The target is the protein-export chaperone SecB from Myroides odoratimimus.

Target sequence: MEQKENKARLQFENFVVPEFYAQKIVDDSGFENIFDLEPRAVISRKEKQFHISIAIELVDLDSGIKINMLGIGVFSYDVGNEEELLSYMGLNGPAIVFPYLRSFISTYTANSGLNTVTIPTLNLSMFKQSIIENIIDLDNE

Starting nanobody sequence: QVQLVESGGALVQPGGSLRLSCAASGFTRSALWPRWYRQAPGKEREWVAGMNVLIGKTSYEDSVKGRFTISRDDARNTVYLQMNSLKPEDTAVYYCNVYGYQQYWGQGTQVTVSS

Structure prediction before any mutation:
Amino acid sequence: MEQKENKARLQFENFVVPEFYAQKIVDDSGFENIFDLEPRAVISRKEKQFHISIAIELVDLDSGIKINMLGIGVFSYDVGNEEELLSYMGLNGPAIVFPYLRSFISTYTANSGLNTVTIPTLNLSMFKQSIIENIIDLDNE
Amino acid sequence: QVQLVESGGALVQPGGSLRLSCAASGFTRSALWPRWYRQAPGKEREWVAGMNVLIGKTSYEDSVKGRFTISRDDARNTVYLQMNSLKPEDTAVYYCNVYGYQQYWGQGTQVTVSS
Repeated sequence: MEQKENKARLQFENFVVPEFYAQKIVDDSGFENIFDLEPRAVISRKEKQFHISIAIELVDLDSGIKINMLGIGVFSYDVGNEEELLSYMGLNGPAIVFPYLRSFISTYTANSGLNTVTIPTLNLSMFKQSIIENIIDLDNE
Repeated sequence: QVQLVESGGALVQPGGSLRLSCAASGFTRSALWPRWYRQAPGKEREWVAGMNVLIGKTSYEDSVKGRFTISRDDARNTVYLQMNSLKPEDTAVYYCNVYGYQQYWGQGTQVTVSS
């Protein structure tokens, strides 16, 4: 009963990792530490769905690993309020997706015979403005 | 370079059927959100159908629901629009649109439904 109403407002449908690359660093000459996140939002208002993608580039010389990863969270929604929808894409969506990306990296490194890497907890609200300003709206040409 | 090429547009009589194809090249499996639009002369381009590949969900504009079906052949990187029970109001240039980290459009294929 209550689940149908939750599904109607904002529903997290899936998390997928379409792209992942990891490399052990044996000789660190030519590498520097990098931790770069690029969250983006793509919406179809006609289909009432959006994606939150987070691309990460990580080079951690202490752990000896380089990772490039793209994680995508898929969401369905049913709200008419634009301010609320923008908050979903700029705050709620990234906050839901980021722990999945963080867990993927930790699990991969722990299971791969590499030094375990856990990316830090971040306050993703710092990305809100950038995400909202750069939304790709598939139905608004 | 990603390219989308639509085909299958034709002149048909009312009540007829057509199958449009949208062949994608230069994609490697990043066509995550294929969609069809159409534009009649003097009108704005309108959304017709979409498929969110990551969750297997299809959606349709009300005027085509039950008559049109969007589908995909992953092995061929091709998206289809099966159009049944065509009406004169379906006359338009049909465009394939795909989001795969960027938005891509095809050139369009003309569908004309007339007696």

All structures and changes in binding described here are predictions, not measurements.

The first mutant combines W33N, G50K and S59K. Binder Trp33, in CDR1, packs against SecB Val42, Ser44, Gln49, His51 and Leu138 and hydrogen-bonds to SecB Glu47, which the other two residues only graze. When these substitutions are modeled, the complex is greatly destabilized. No reliable pose emerges, perhaps because the broad indole surface is lost.

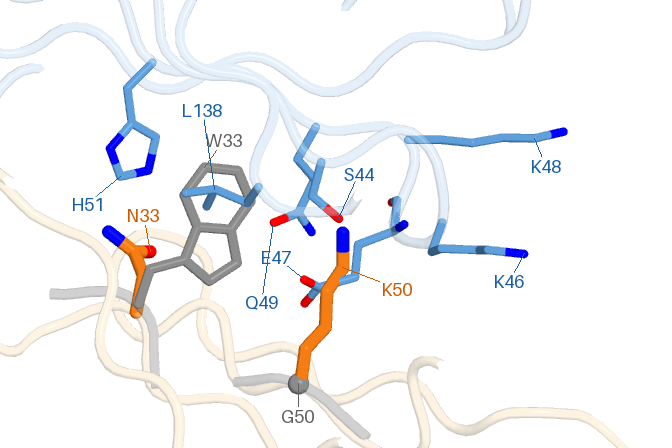
W33N and G50K overlaid on the earlier pose, with old side chains gray, new ones orange and SecB residues, including Glu47 and His51, blue. Here and below, any dashes link polar atoms that lie close in one sampled model; the text counts only contacts that most of the models share.

G50H and L54H alter CDR2, where Leu54 contacts SecB Val16 and Val74 and makes a backbone hydrogen bond to SecB Asn14. Built from the starting design, this mutant is predicted to be much the weaker binder. Its placement is uncertain; histidine may crowd position 50 or suit the valines poorly.

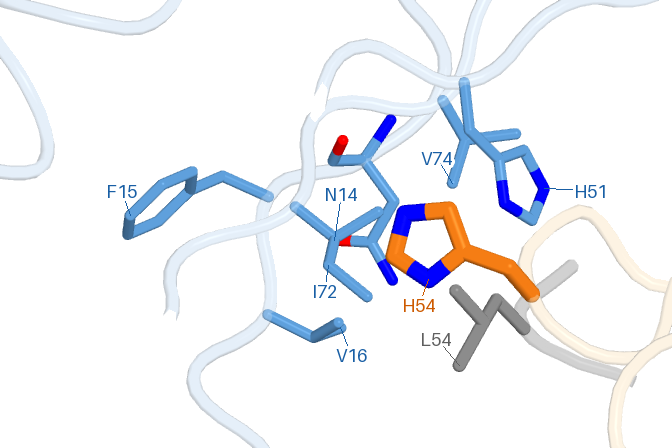
L54H overlaid on the earlier pose, near SecB Asn14, Val16 and Val74.

G50F accompanies Y99H and Y101E. In CDR3, Tyr99 rests on SecB Val42 and Leu138, and Tyr101 on SecB Leu70 and Ile72. In the prediction, this binder falls far short of the starting design. No dependable pose is found, and the more polar CDR3 may be mismatched with these aliphatic surfaces.

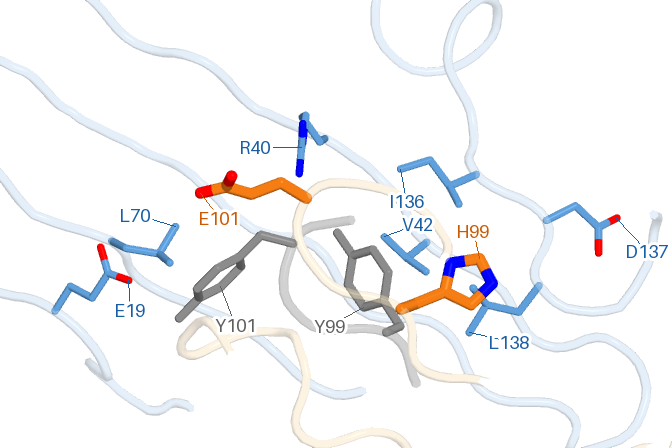
Y99H and Y101E overlaid on the earlier pose, near SecB Val42, Leu70 and Leu138.

M51L and S59T change CDR2 residues that skim SecB Glu47, while Y99L replaces the ring on SecB Val42 and Leu138. The modeled complex is essentially unaffected, and the starting design is retained. Binder Thr59 hydrogen-bonds to SecB Glu47, whereas Leu99 keeps only SecB Val42, so gain and loss may cancel.

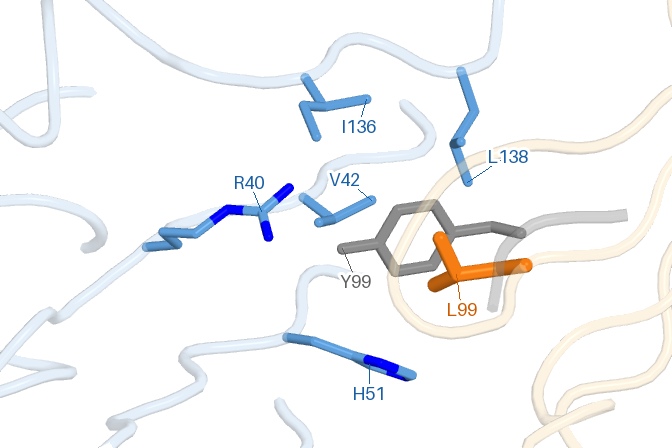
Y99L beside SecB Val42 and Leu138.

G50D and K57Y replace CDR2 residues in marginal contact with SecB, the former at Glu47 and the latter at Gln49 and Ser76. The mutant is expected to bind far more weakly than the starting design. Its pose is unresolved, but an aspartate could repel SecB Glu47.

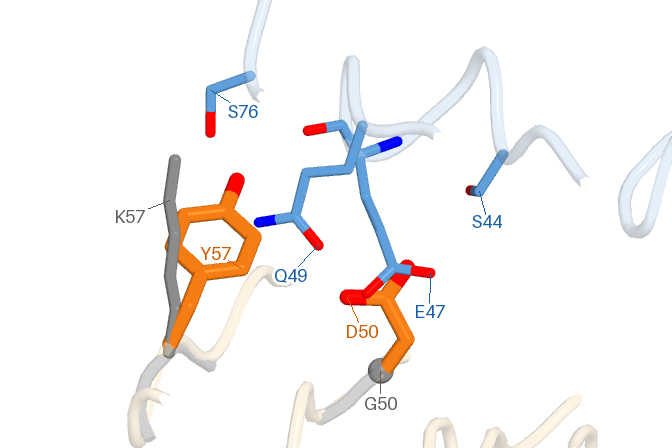
K57Y and G50D overlaid on the earlier pose, near SecB Glu47, Gln49 and Ser76.

G50M, L54S and Q103T affect the glycine near SecB Glu47, the leucine on SecB Val16 and Val74, and a CDR3 glutamine against SecB Leu138. This binder is computed to underperform the starting design by a wide margin. New contacts cannot be assigned, though crowding and lost hydrophobic packing are plausible causes.

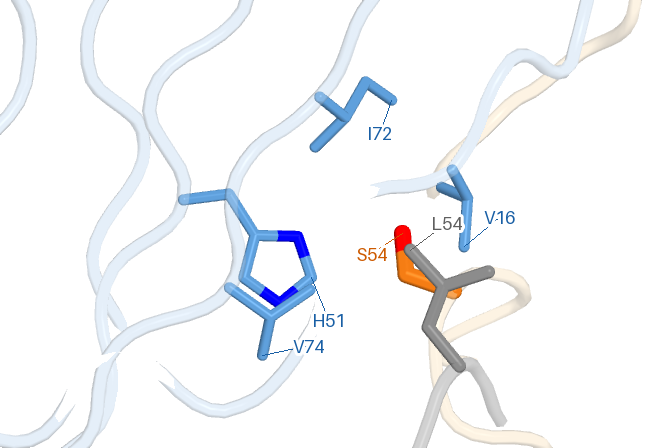
L54S beside SecB Val16, Ile72 and Val74.

The next mutant carries N52K, K57R and Y101G. Binder Asn52, in CDR2, hydrogen-bonds to SecB Gln49 and His51, while Tyr101 covers SecB Leu70 and Ile72. On modeling, the complex is strongly destabilized and has no trustworthy pose. Lysine may be unable to reproduce the short polar contacts of asparagine.

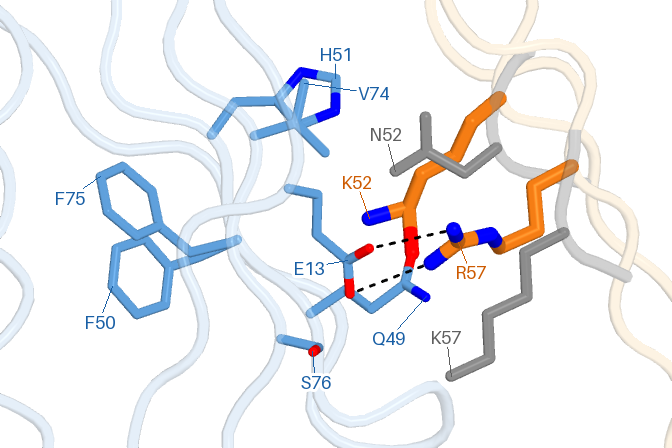
N52K and K57R beside SecB Glu13, Gln49 and His51.

N52S and Y99N shorten that same asparagine and the tyrosine on SecB Val42 and Leu138. Compared with the starting design, this is predicted to be the weaker binder. Binder Ser52 bonds only to SecB Gln49, Asn99 makes no lasting contact, and Arg35 loses its bond to the SecB Leu138 backbone. New packing by binder Ile55 and Gln103 apparently cannot compensate.

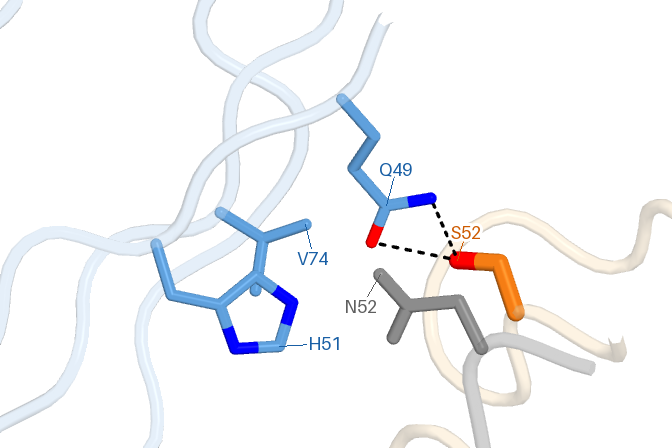
N52S beside SecB Gln49 and His51.

R35L is combined with G50Y and Y101H. Binder Arg35, in CDR1, forms salt bridges with SecB Glu47 and Asp139 besides its bond to the Leu138 backbone. The modeled binder trails the starting design badly. It adopts no clear pose, and removing a positive charge between acidic residues probably contributes.

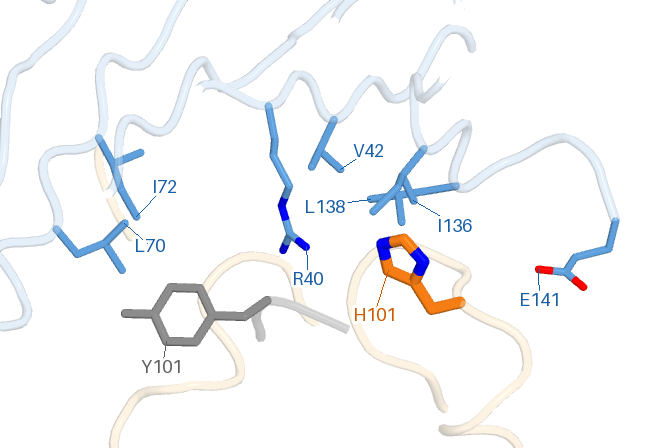
Y101H overlaid on the earlier pose, near SecB Leu70 and Ile72.

M51Y and N52I replace the methionine bordering SecB Glu47 and the asparagine bonded to SecB Gln49 and His51. When the pair is modeled, the complex is destabilized. Binder Tyr51 has no stable contact, and Ile52 merely leans on SecB Gln49. The lost hydrogen bonds likely outweigh a new one from binder Ser59 to SecB Glu47.

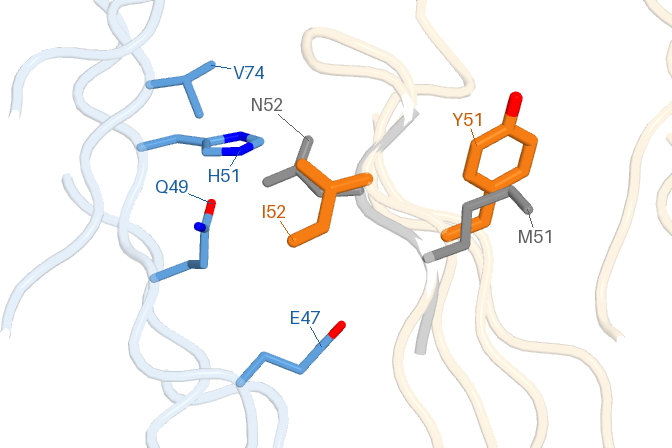
N52I and M51Y beside SecB Glu47, Gln49 and His51.

G56D, at a CDR2 position without steady contact, joins K57R and Y101G, which removes the ring from SecB Leu70 and Ile72. This mutant is predicted to be the stronger binder and becomes the best design so far. Binder Arg57 forms a salt bridge with SecB Glu13, Asp56 remains unengaged, and Gly101 just reaches SecB Ile136. The bridge may explain the gain, and N52K now seems the likely liability in the earlier mutant sharing K57R and Y101G.

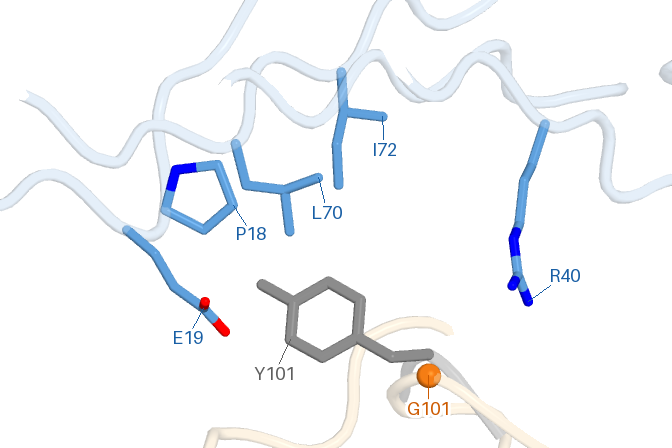
Y101G beside SecB Leu70 and Ile72.

R57N, Y99F and Q103W alter the bridging arginine and two CDR3 residues on SecB Leu138. This binder is computed to fall far below the best design so far. Binder Asn57 hydrogen-bonds to SecB Gln49, Phe99 preserves the tyrosine's packing, and Trp103 spreads over SecB Ile136, Asp137, Leu138 and Glu141. Losing the salt bridge, along with a bond from binder Arg35 to SecB Ser44, may cost more than the added packing returns.

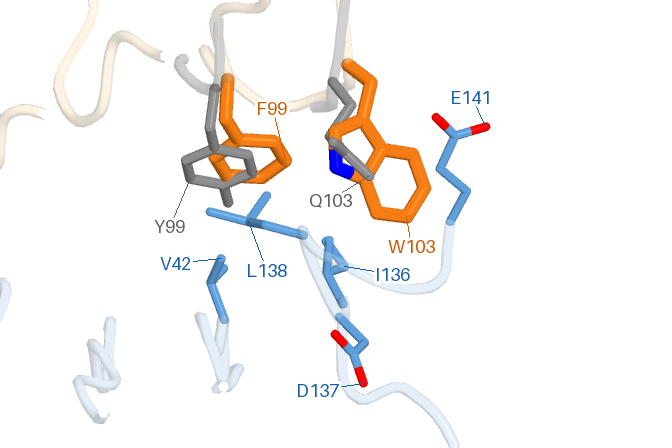
Q103W and Y99F beside SecB Val42, Ile136 and Leu138.

G100S, G101F and Q102R rewrite a CDR3 segment whose only contact is a glancing one, from Gly101 to SecB Ile136. The modeled complex is stabilized, and all three are carried forward. Binder Phe101 reclaims SecB Leu70 and Ile72, and binder Asn52 gains packing against SecB His51. Hydrophobic burial is a likely reason, although binder Ser100 and Arg102, which lack steady contacts, could help indirectly.

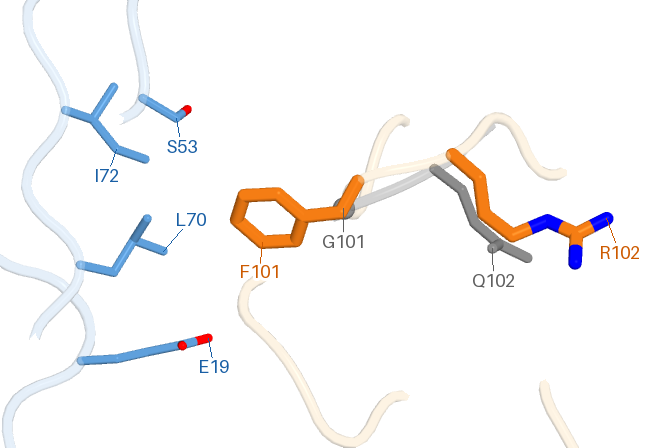
G101F and Q102R beside SecB Glu19, Leu70 and Ile72.

S30I and P34Y lie in CDR1, where Ser30 brushes SecB Pro18 and Glu19 and Pro34 has no persistent contact. Built from the best design so far, the mutant is predicted to bind more strongly and replaces it. Binder Ile30 packs against SecB Pro18, and binder Leu32 gains SecB His51 and Ile72. Binder Trp33 trades packing on SecB Glu47 and Gln49 for a hydrogen bond to the latter, while binder Tyr37 loses its bond to SecB Asp139. The new Tyr34 stays unengaged but may reshape the loop.

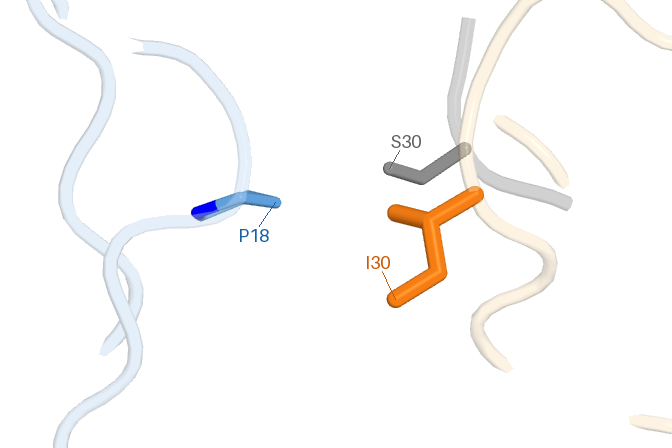
S30I beside SecB Pro18.

N52R and R102E replace the hydrogen-bond partner of SecB Gln49 and His51 and a CDR3 arginine without steady contact. This binder is expected to underperform the best design so far severely. Binder Arg52 forms a salt bridge with SecB Glu13 and bonds to SecB Gln49, Ser76 and the Phe75 backbone, but binder Leu54 loses SecB Asn14 and His51. The long side chain may displace CDR2, and binder Glu102, though out of contact, may be disfavored near an acidic target.

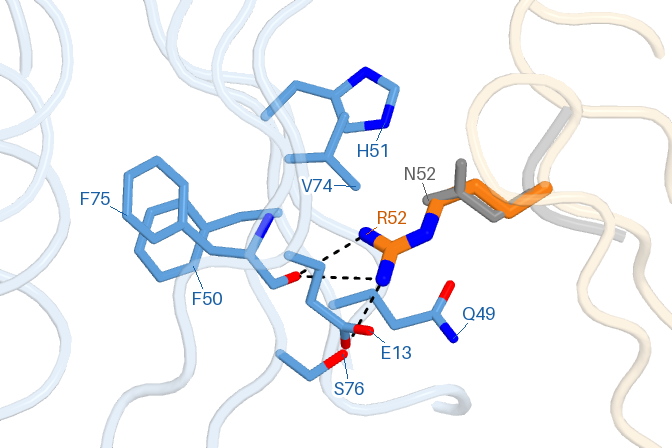
N52R beside SecB Glu13, Gln49, His51 and Ser76.

G50E and Y99R place charges at the glycine near SecB Glu47 and the tyrosine on SecB Val42, Ile136 and Leu138. When they are modeled, the complex is heavily destabilized. No credible pose results; repulsion between glutamates and a charge on a hydrophobic patch are both possible causes.

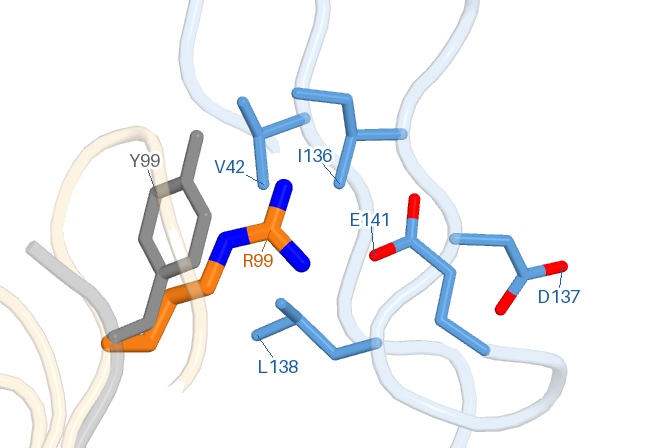
Y99R overlaid on the earlier pose, near SecB Val42, Ile136 and Leu138.

The best design overall carries S30I, P34Y, G56D, K57R, G100S, Y101F and Q102R, and is predicted to bind far better than the starting nanobody.

Final sequence: QVQLVESGGALVQPGGSLRLSCAASGFTRIALWYRWYRQAPGKEREWVAGMNVLIDRTSYEDSVKGRFTISRDDARNTVYLQMNSLKPEDTAVYYCNVYSFRQYWGQGTQVTVSS

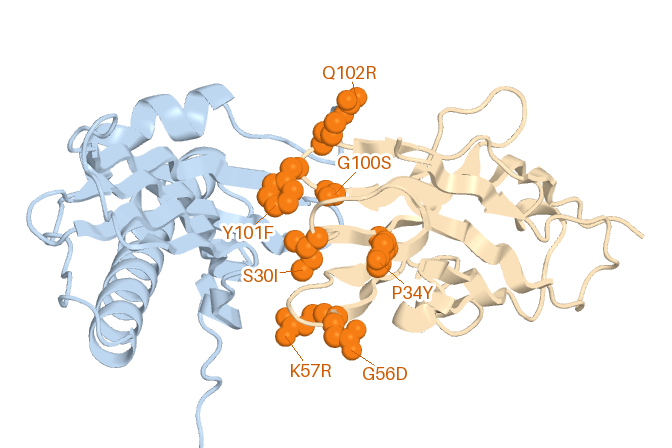
The final complex, with SecB pale blue, the binder pale orange and side chains that differ from the start as orange spheres.

The predictions favor a binder that keeps Trp33 against SecB Val42, His51 and Leu138, Arg35 between SecB Glu47 and Asp139, and a compact Asn52 bonded to SecB Gln49 and His51, while adding Arg57 opposite SecB Glu13. Around these they favor hydrophobic cover: Ile30 on SecB Pro18, Leu54 on SecB Val16 and Val74, Tyr99 on SecB Val42 and Leu138, and Phe101 on SecB Leu70 and Ile72.

They disfavor small polar or charged residues at binder position 99 and replacement of Asn52, even when contacts are added. Every mutant lacking binder Gly50 fares far worse, whatever the chemistry, which suggests there is no room for a side chain. Because substitutions always come in groups, each single-position preference remains an inference.